Scientist: The target is flagellar protein FliS, from Bacillaceae.

Target sequence: MKMQLTNTEVGMLLIHMGIMRKEIKKALKRNYSLSEAKRQLACYDSIIDLLGRVVDDTKKLCDIDFSDEQKEMLASFIYSYTTIIKQEAGREKIDASDILQAFENIAARLEGGRHAYAETI

Starting binder: DLFERLEKYVEEGKISDDLKEVLKKLEEYAKKQKPKDEEEKEDVKFQIKAVRAMIKVSHSIPPGSIKLFFKLYRKFAP

The predicted pose of the binder on its target:
Amino acid sequence: MKMQLTNTEVGMLLIHMGIMRKEIKKALKRNYSLSEAKRQLACYDSIIDLLGRVVDDTKKLCDIDFSDEQKEMLASFIYSYTTIIKQEAGREKIDASDILQAFENIAARLEGGRHAYAETI
Amino acid sequence: DLFERLEKYVEEGKISDDLKEVLKKLEEYAKKQKPKDEEEKEDVKFQIKAVRAMIKVSHSIPPGSIKLFFKLYRKFAP
Repeated sequence: MKMQLTNTEVGMLLIHMGIMRKEIKKALKRNYSLSEAKRQLACYDSIIDLLGRVVDDTKKLCDIDFSDEQKEMLASFIYSYTTIIKQEAGREKIDASDILQAFENIAARLEGGRHAYAETI
Repeated sequence: DLFERLEKYVEEGKISDDLKEVLKKLEEYAKKQKPKDEEEKEDVKFQIKAVRAMIKVSHSIPPGSIKLFFKLYRKFAP
């Protein structure tokens, strides 16, 4: 199951997953055993590595074959990170509507049935 | 501090002229970090990857998103 992303969408995911990696690592260590946190972080890092190779290809549209585990990690990241973006953009009085819409569009393509509209953790 | 100067530079509306050079200074800053162990070395590696990705796609990102990037980077990356 390949999904199609623009080069800009690939770059945006790579940027934000890269800057948040340290915080994701901390969150995984709080919520999982050591061995499971390492496995989940390896999945996170595999996504970053894949996105890095894709963004270097310079195509405007990229066909990416994420595994089911990678799709679940991406969806979880986007759900959590959207809350952080809203908080920081509100604090700084920055219009984040473009970046929030981009992440929402990516999330919608990742899952056929999952929706964030009613879930809060 | 470097981040305050970068943020001020972005706020003054000079993004389109010298953004790539500003981002390369941020990359140099990240490369000068001195990690104490392998875990910190990995943290720095991913910070550099984020800056390099921004350099690659900065031309297609709206200015507000670039400003937000610097705020998020300062808060979470170092």

Colleague: Every structure and binding effect we discuss is computed, not measured.

Scientist: The first trial mutates the binder with E39→P, K67→F and L68→V. E39 forms salt bridges with target K25 and K29, K67 rests on target I94, and L68 meets target E88, A89 and I94. What happens?

Colleague: The modelled interaction gets much weaker, and the binder has no reliable placement. Proline removes an acid and may strain the helix, but any of the three could be responsible.

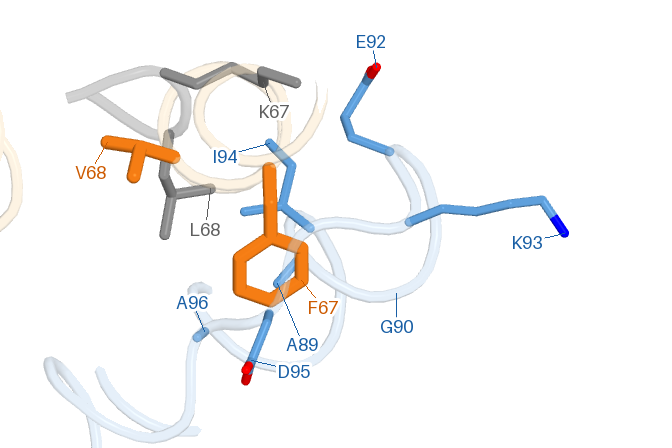
Binder L68→V and K67→F, overlaid on the earlier pose near target A89 and I94, with old side chains gray, new ones orange and target residues blue. Here and below, any dashes link polar atoms that lie close in one sampled model; some don't hold up in repeat predictions, and the text doesn't count them.

Scientist: What about F46→Y, V57→I and K67→R? F46 lies against target R21, D45 and I48, V57 against target G11, and K67 against target I94.

Colleague: The modelled interface improves, making this the best design so far. Y46 keeps the ring's contacts and adds a hydrogen bond to target D49. I57 extends to target T8, M12 and I15, while R67 stays on I94. The added hydroxyl and fuller nonpolar packing probably both help, though neither is tested alone.

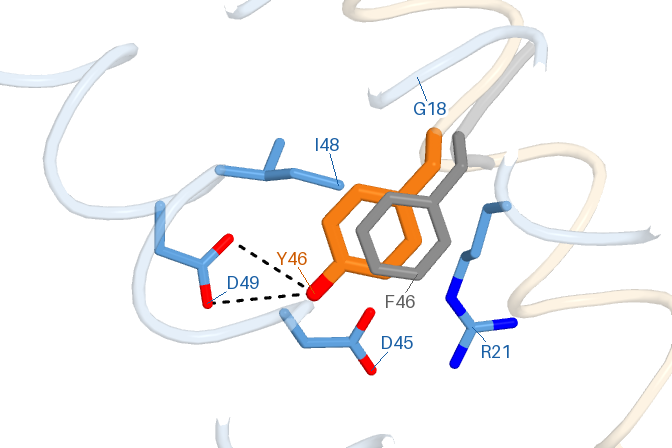
Binder F46→Y beside target R21, D45, I48 and D49.

Scientist: Building on that, take I57→E, L72→T and K75→E. I57 covers target T8, G11, M12 and I15, while L72 touches target E88 and K75 forms a salt bridge with it.

Colleague: This comes out far behind in the prediction. E57 trades its packing for a hydrogen bond to target N7, T72 meets target I19, and E75 loses steady contact. Putting charge on a nonpolar patch and reversing a paired charge are both plausible costs.

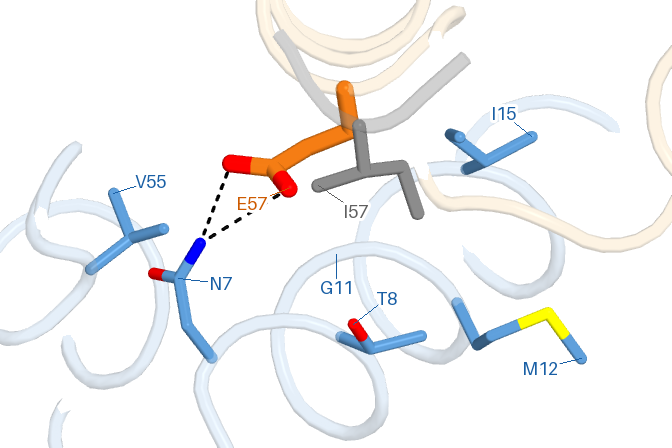
Binder I57→E near target N7, G11, M12 and I15.

Scientist: And K56→N, I57→S and G64→M? K56 pairs with target D56, I57 fills that patch, and G64 grazes target I94 and D95.

Colleague: The modelled interface deteriorates sharply. M64 gains contact with I94, but the salt bridge goes and S57 hardly reaches target G11 and I15. Serine is probably too small and polar there.

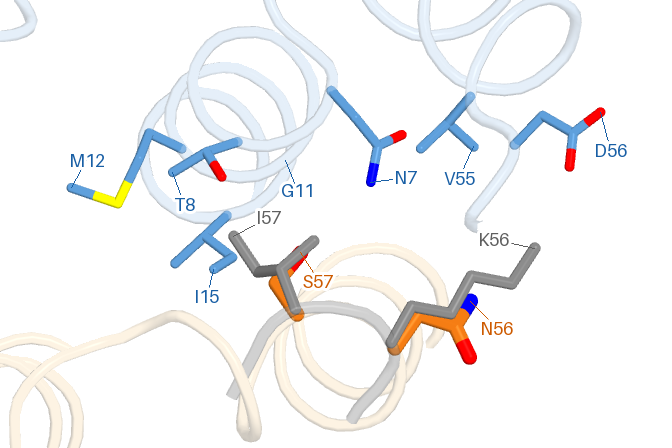
Binder I57→S and K56→N near target G11, I15 and D56.

Scientist: Next is A50→V, S60→A and S65→Q. A50 sits against target I15 and G18. S60 only brushes target T8, and S65 target D98 and I99.

Colleague: The prediction is about level, so we keep the best design so far. V50 holds the same partners, A60 remains marginal, and Q65 leans on I99. There seems to be room for valine at 50, with no evident benefit.

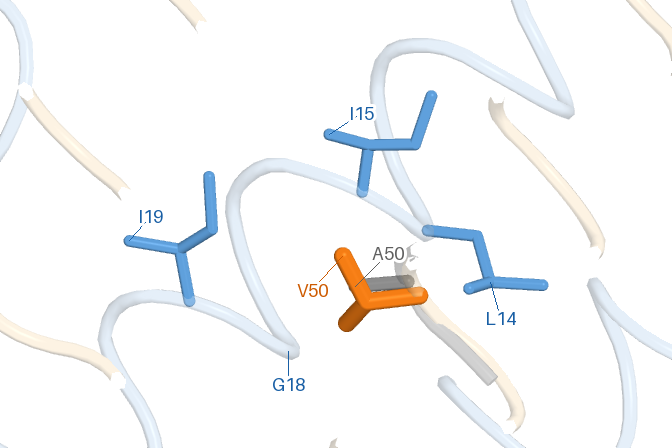
Binder A50→V facing target I15 and G18.

Scientist: How do L68→I and K71→R fare? L68 contacts target E88, A89 and I94, and K71 lies along target I94 and pairs with target E92.

Colleague: The modelled interaction is essentially unchanged. I68 settles against target I85 and A89, and R71 bridges to both E88 and E92. Each keeps its chemical character, which may explain the tolerance.

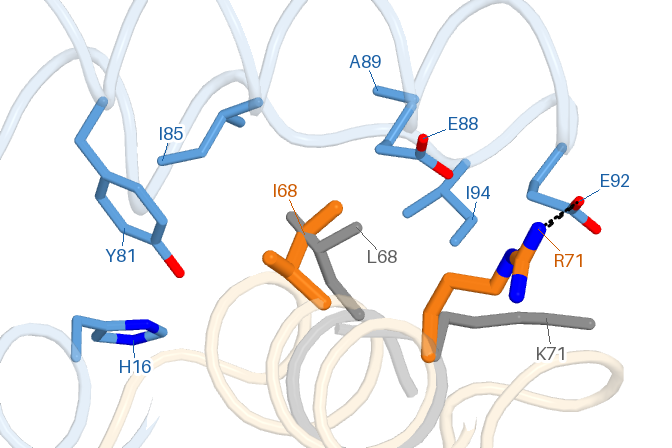
Binder L68→I and K71→R near target I85, E88, A89 and E92.

Scientist: Consider A50→W, I57→M and Y73→F. A50 faces target I15 and G18, I57 the patch around target M12, and Y73 target I19.

Colleague: The design comes out behind in the prediction, and the binder shifts. W50 hydrogen-bonds to the backbone of target L14, M57 meets target G11 and V55, and F73 moves to target Y81, I84 and I85. Tryptophan may be too bulky opposite G18 for the original arrangement.

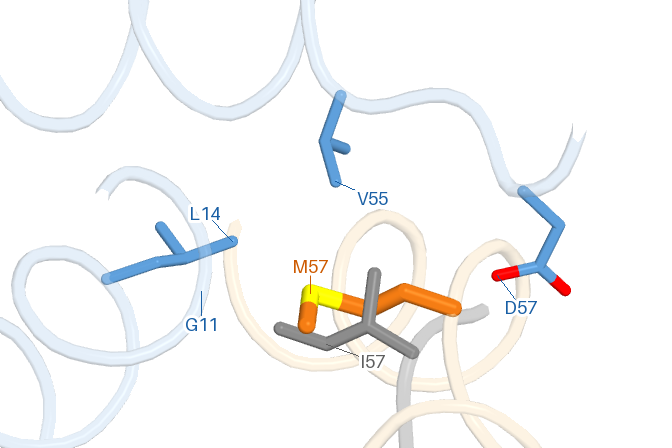
Binder I57→M near target G11 and V55, with the old binder overlaid on the new pose.

Scientist: What of K49→R and F76→I? K49 skims target L14, I48 and D49, while F76 nestles against target M20, E23 and I84.

Colleague: The modelled interaction gets far weaker, even though R49 forms a salt bridge with D49. I76 keeps M20 and E23 but misses I84, and binder I57 loses some packing. A short, branched side chain may fill the ring's space poorly.

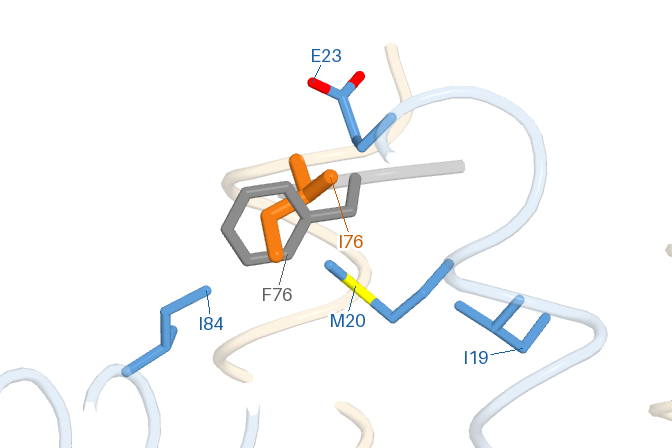
Binder F76→I near target M20, E23 and I84.

Scientist: Now E39→R, Y46→R and F69→T. E39 pairs with target K25 and K29, Y46 spans target R21, D45, I48 and D49, and F69 touches target I15.

Colleague: It falls far behind in the prediction. Neither arginine holds a steady contact, and T69 meets target H16 instead. Repulsion from the target's lysines and R21 is a likely factor, along with losing two aromatic rings.

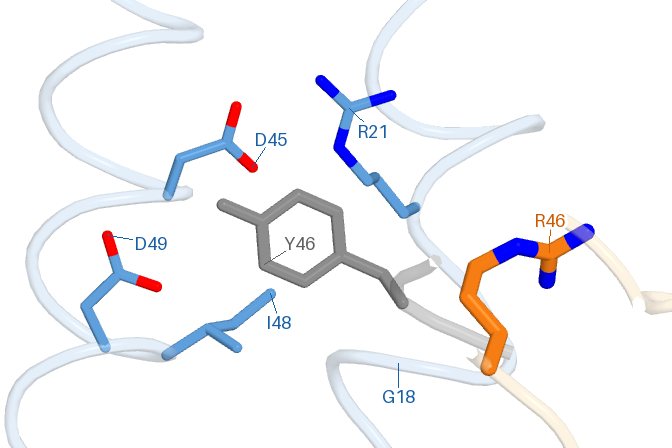
Binder Y46→R near target R21, D45 and D49.

Scientist: Suppose we make E39→F and F76→L, replacing the partner of target K25 and K29 and the ring against target M20, E23 and I84?

Colleague: The modelled interface deteriorates. F39 has only a backbone hydrogen bond to K25, and L76 retains only E23. The lost salt bridges and reduced nonpolar contact could each contribute.

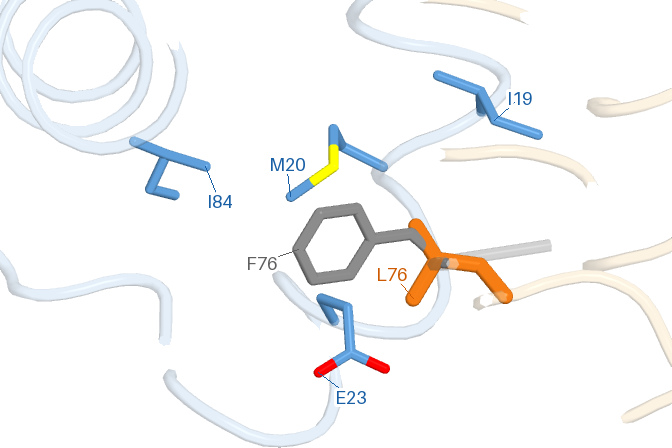
Binder F76→L near target M20, E23 and I84.

Scientist: Then A50→N, S65→V and F76→M? A50 meets target I15 and G18, S65 is just within reach of target D98 and I99, and F76 occupies the site by target M20.

Colleague: The modelled interaction weakens greatly, with no trustworthy pose to read contacts from. Asparagine may be too polar beside I15, and methionine may not substitute for the ring.

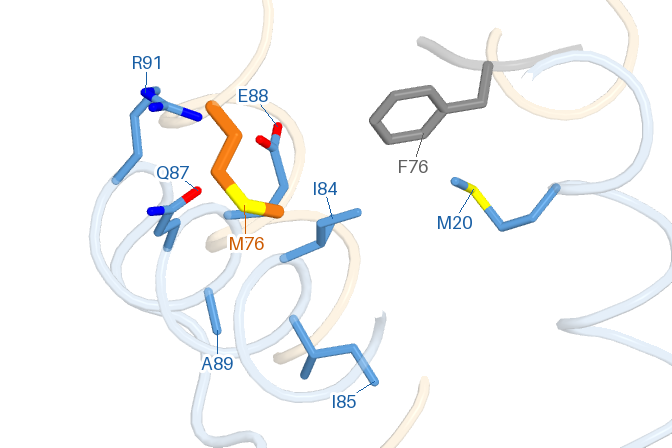
Binder F76→M, overlaid on the earlier pose near target M20, I84 and E88.

Scientist: Take E39→Q, E42→Q and A53→P. E39 has its target lysines, E42 sits near the like-charged target D45, and A53 touches target L14 and I15.

Colleague: That comes out far behind in the prediction, again without a dependable placement. Proline probably disrupts the middle of this binding helix, and neutralizing E39 may add to the cost.

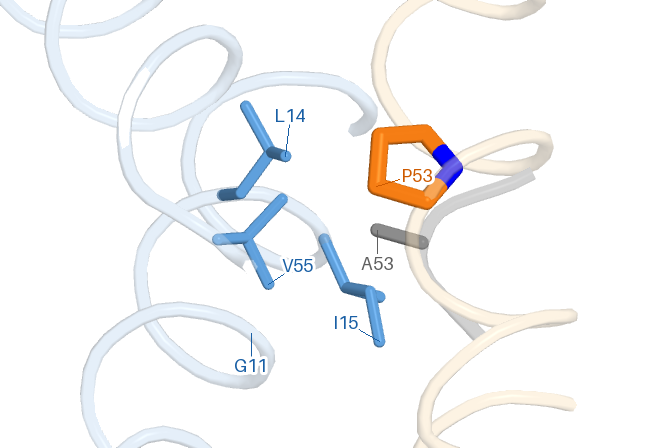
Binder A53→P near target L14 and I15.

Scientist: What about E39→R with P62→L? E39 bridges to target K25 and K29, and P62, in a loop, rests on target D98.

Colleague: The modelled interface deteriorates badly. L62 keeps D98 and adds target M12, but R39 puts a positive charge near K29. Every variant that replaces E39 has lost ground, suggesting the acid matters, although it never changes alone.

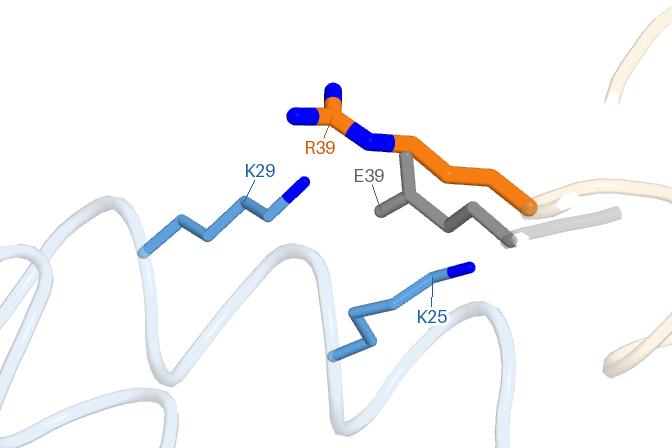
Binder E39→R beside target K25 and K29.

Scientist: And E42→Q with K56→M? E42 is close to target D45, and K56 has its salt bridge with target D56.

Colleague: The prediction hardly moves. Q42 grazes target R21, and M56 lies along target V55, D56 and D57. Either the salt bridge is dispensable, or the new packing and reduced repulsion make up for it.

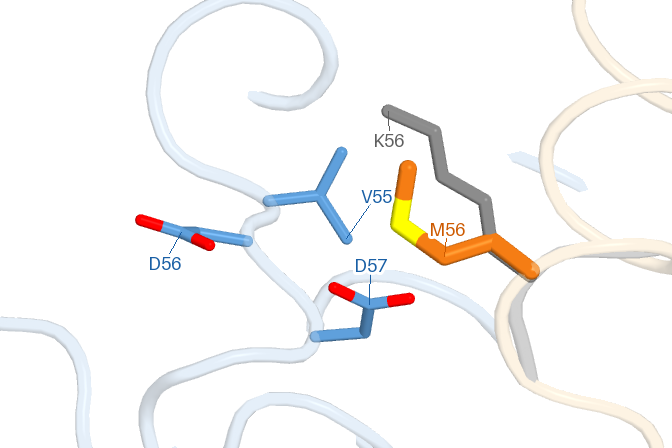
Binder K56→M beside target V55, D56 and D57.

Scientist: Here are E42→D, D43→H and I61→P. E42 neighbors target D45, D43 pairs with target R21 and K25 and touches K22, and I61 contacts target M12.

Colleague: The modelled interaction gets much weaker. D42 picks up R21, but H43 keeps only K22, and P61 merely brushes target T8. Binder E39 loses its salt bridges too, so a disturbed charge network is a plausible cause, as is a reshaped loop.

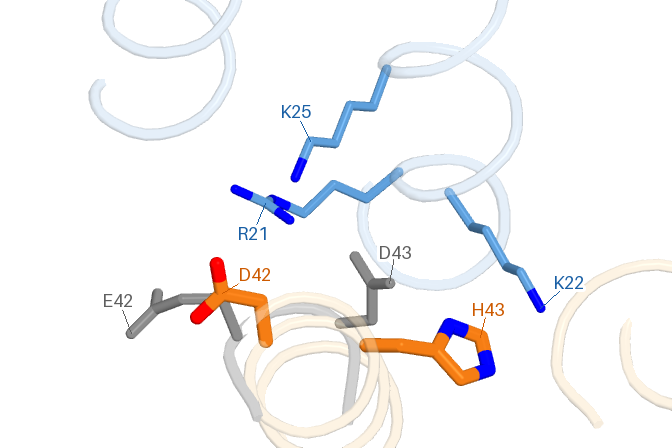
Binder D43→H and E42→D near target R21, K22 and K25.

Scientist: How about S60→T, R67→A and L72→V? S60 lightly touches target T8, R67 lies on target I94, and L72 on target E88.

Colleague: It comes out about even in the prediction. T60 hydrogen-bonds to T8, A67 still reaches I94, and V72 makes only glancing contacts. This suggests R67 contributed little to the earlier gain.

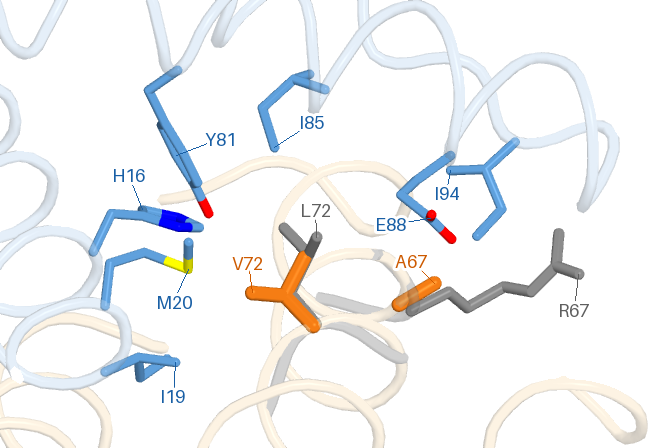
Binder L72→V and R67→A near target I19, E88 and I94.

Scientist: Next, D43→L and P78→E. D43 bridges to target R21 and K25, while P78 scarcely meets target K22.

Colleague: The modelled interaction gets weaker. L43 touches K22 and E78 forms a salt bridge with it, but the bridges to R21 and K25 vanish. An acid at the chain's end apparently cannot replace one facing this basic cluster.

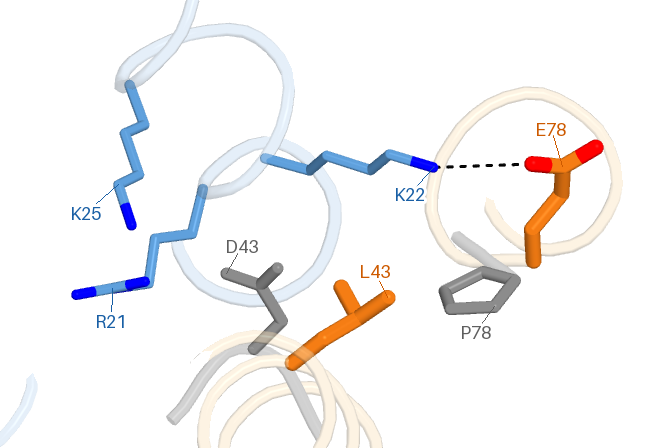
Binder D43→L and P78→E near target R21, K22 and K25.

Scientist: What follows from A53→L and L72→A? A53 sits against target L14 and I15, and L72 against target E88.

Colleague: The design lands far behind in the prediction, with no convincing pose. Leucine may crowd the close approach at 53, though shrinking 72 to alanine could also remove needed support.

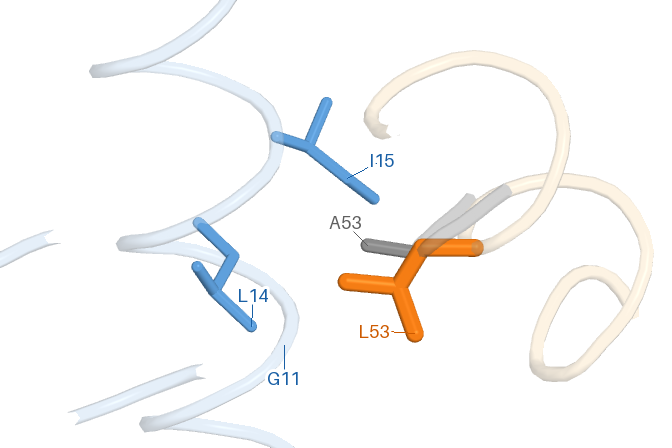
Binder A53→L near target G11, L14 and I15.

Scientist: And K8→Q with Q47→G? K8 has no lasting contact with the target, and Q47 just grazes target G18.

Colleague: The modelled interface improves, and this becomes the best design so far. Q8 still makes no steady contact, and G47 only grazes G18. Binder Y46 now also presses against target D49, but so it does in variants that gain nothing, so the contacts don't explain the result.

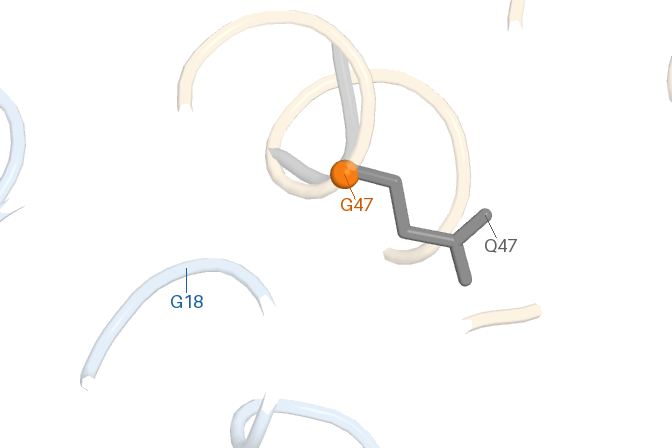
Binder Q47→G opposite target G18.

Scientist: Which design is best overall?

Colleague: That one, carrying F46→Y, V57→I, K67→R, K8→Q and Q47→G. It comes out ahead of the start in the prediction, with a confidently modelled interface.

Final binder: DLFERLEQYVEEGKISDDLKEVLKKLEEYAKKQKPKDEEEKEDVKYGIKAVRAMIKISHSIPPGSIRLFFKLYRKFAP

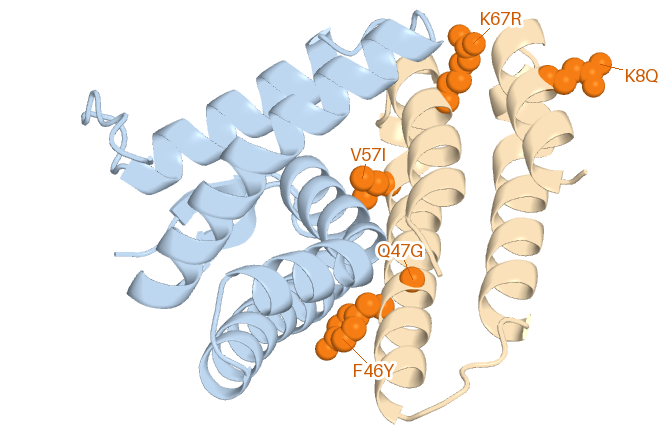
The final complex, with the target pale blue, the binder pale orange and side chains that differ from the start as orange spheres.

Scientist: So what does this target want from a binder?

Colleague: Mutations always came in groups, so individual roles are inferred. Along the binder's third helix, the predictions favor acids at 39 and 43 facing target R21, K25 and K29, and tyrosine at 46, whose ring covers target I48 while its hydroxyl reaches D49. They favor small nonpolar residues at 50 and 53 against target L14, I15 and G18, and isoleucine at 57 over target G11, M12 and I15.

On the fourth helix, they favor leucine or isoleucine at 68 by target A89, basic residues at 71 and 75 for target E92 and E88, and phenylalanine at 76 against target M20 and I84. Positions 60 and 67 look more forgiving.

They disfavor positive charge facing the target's basic cluster, proline in the third helix, large side chains at 50 or 53, polar ones at 57, and giving up the ring at 46 or 76. A new salt bridge elsewhere does not reliably make up for such losses.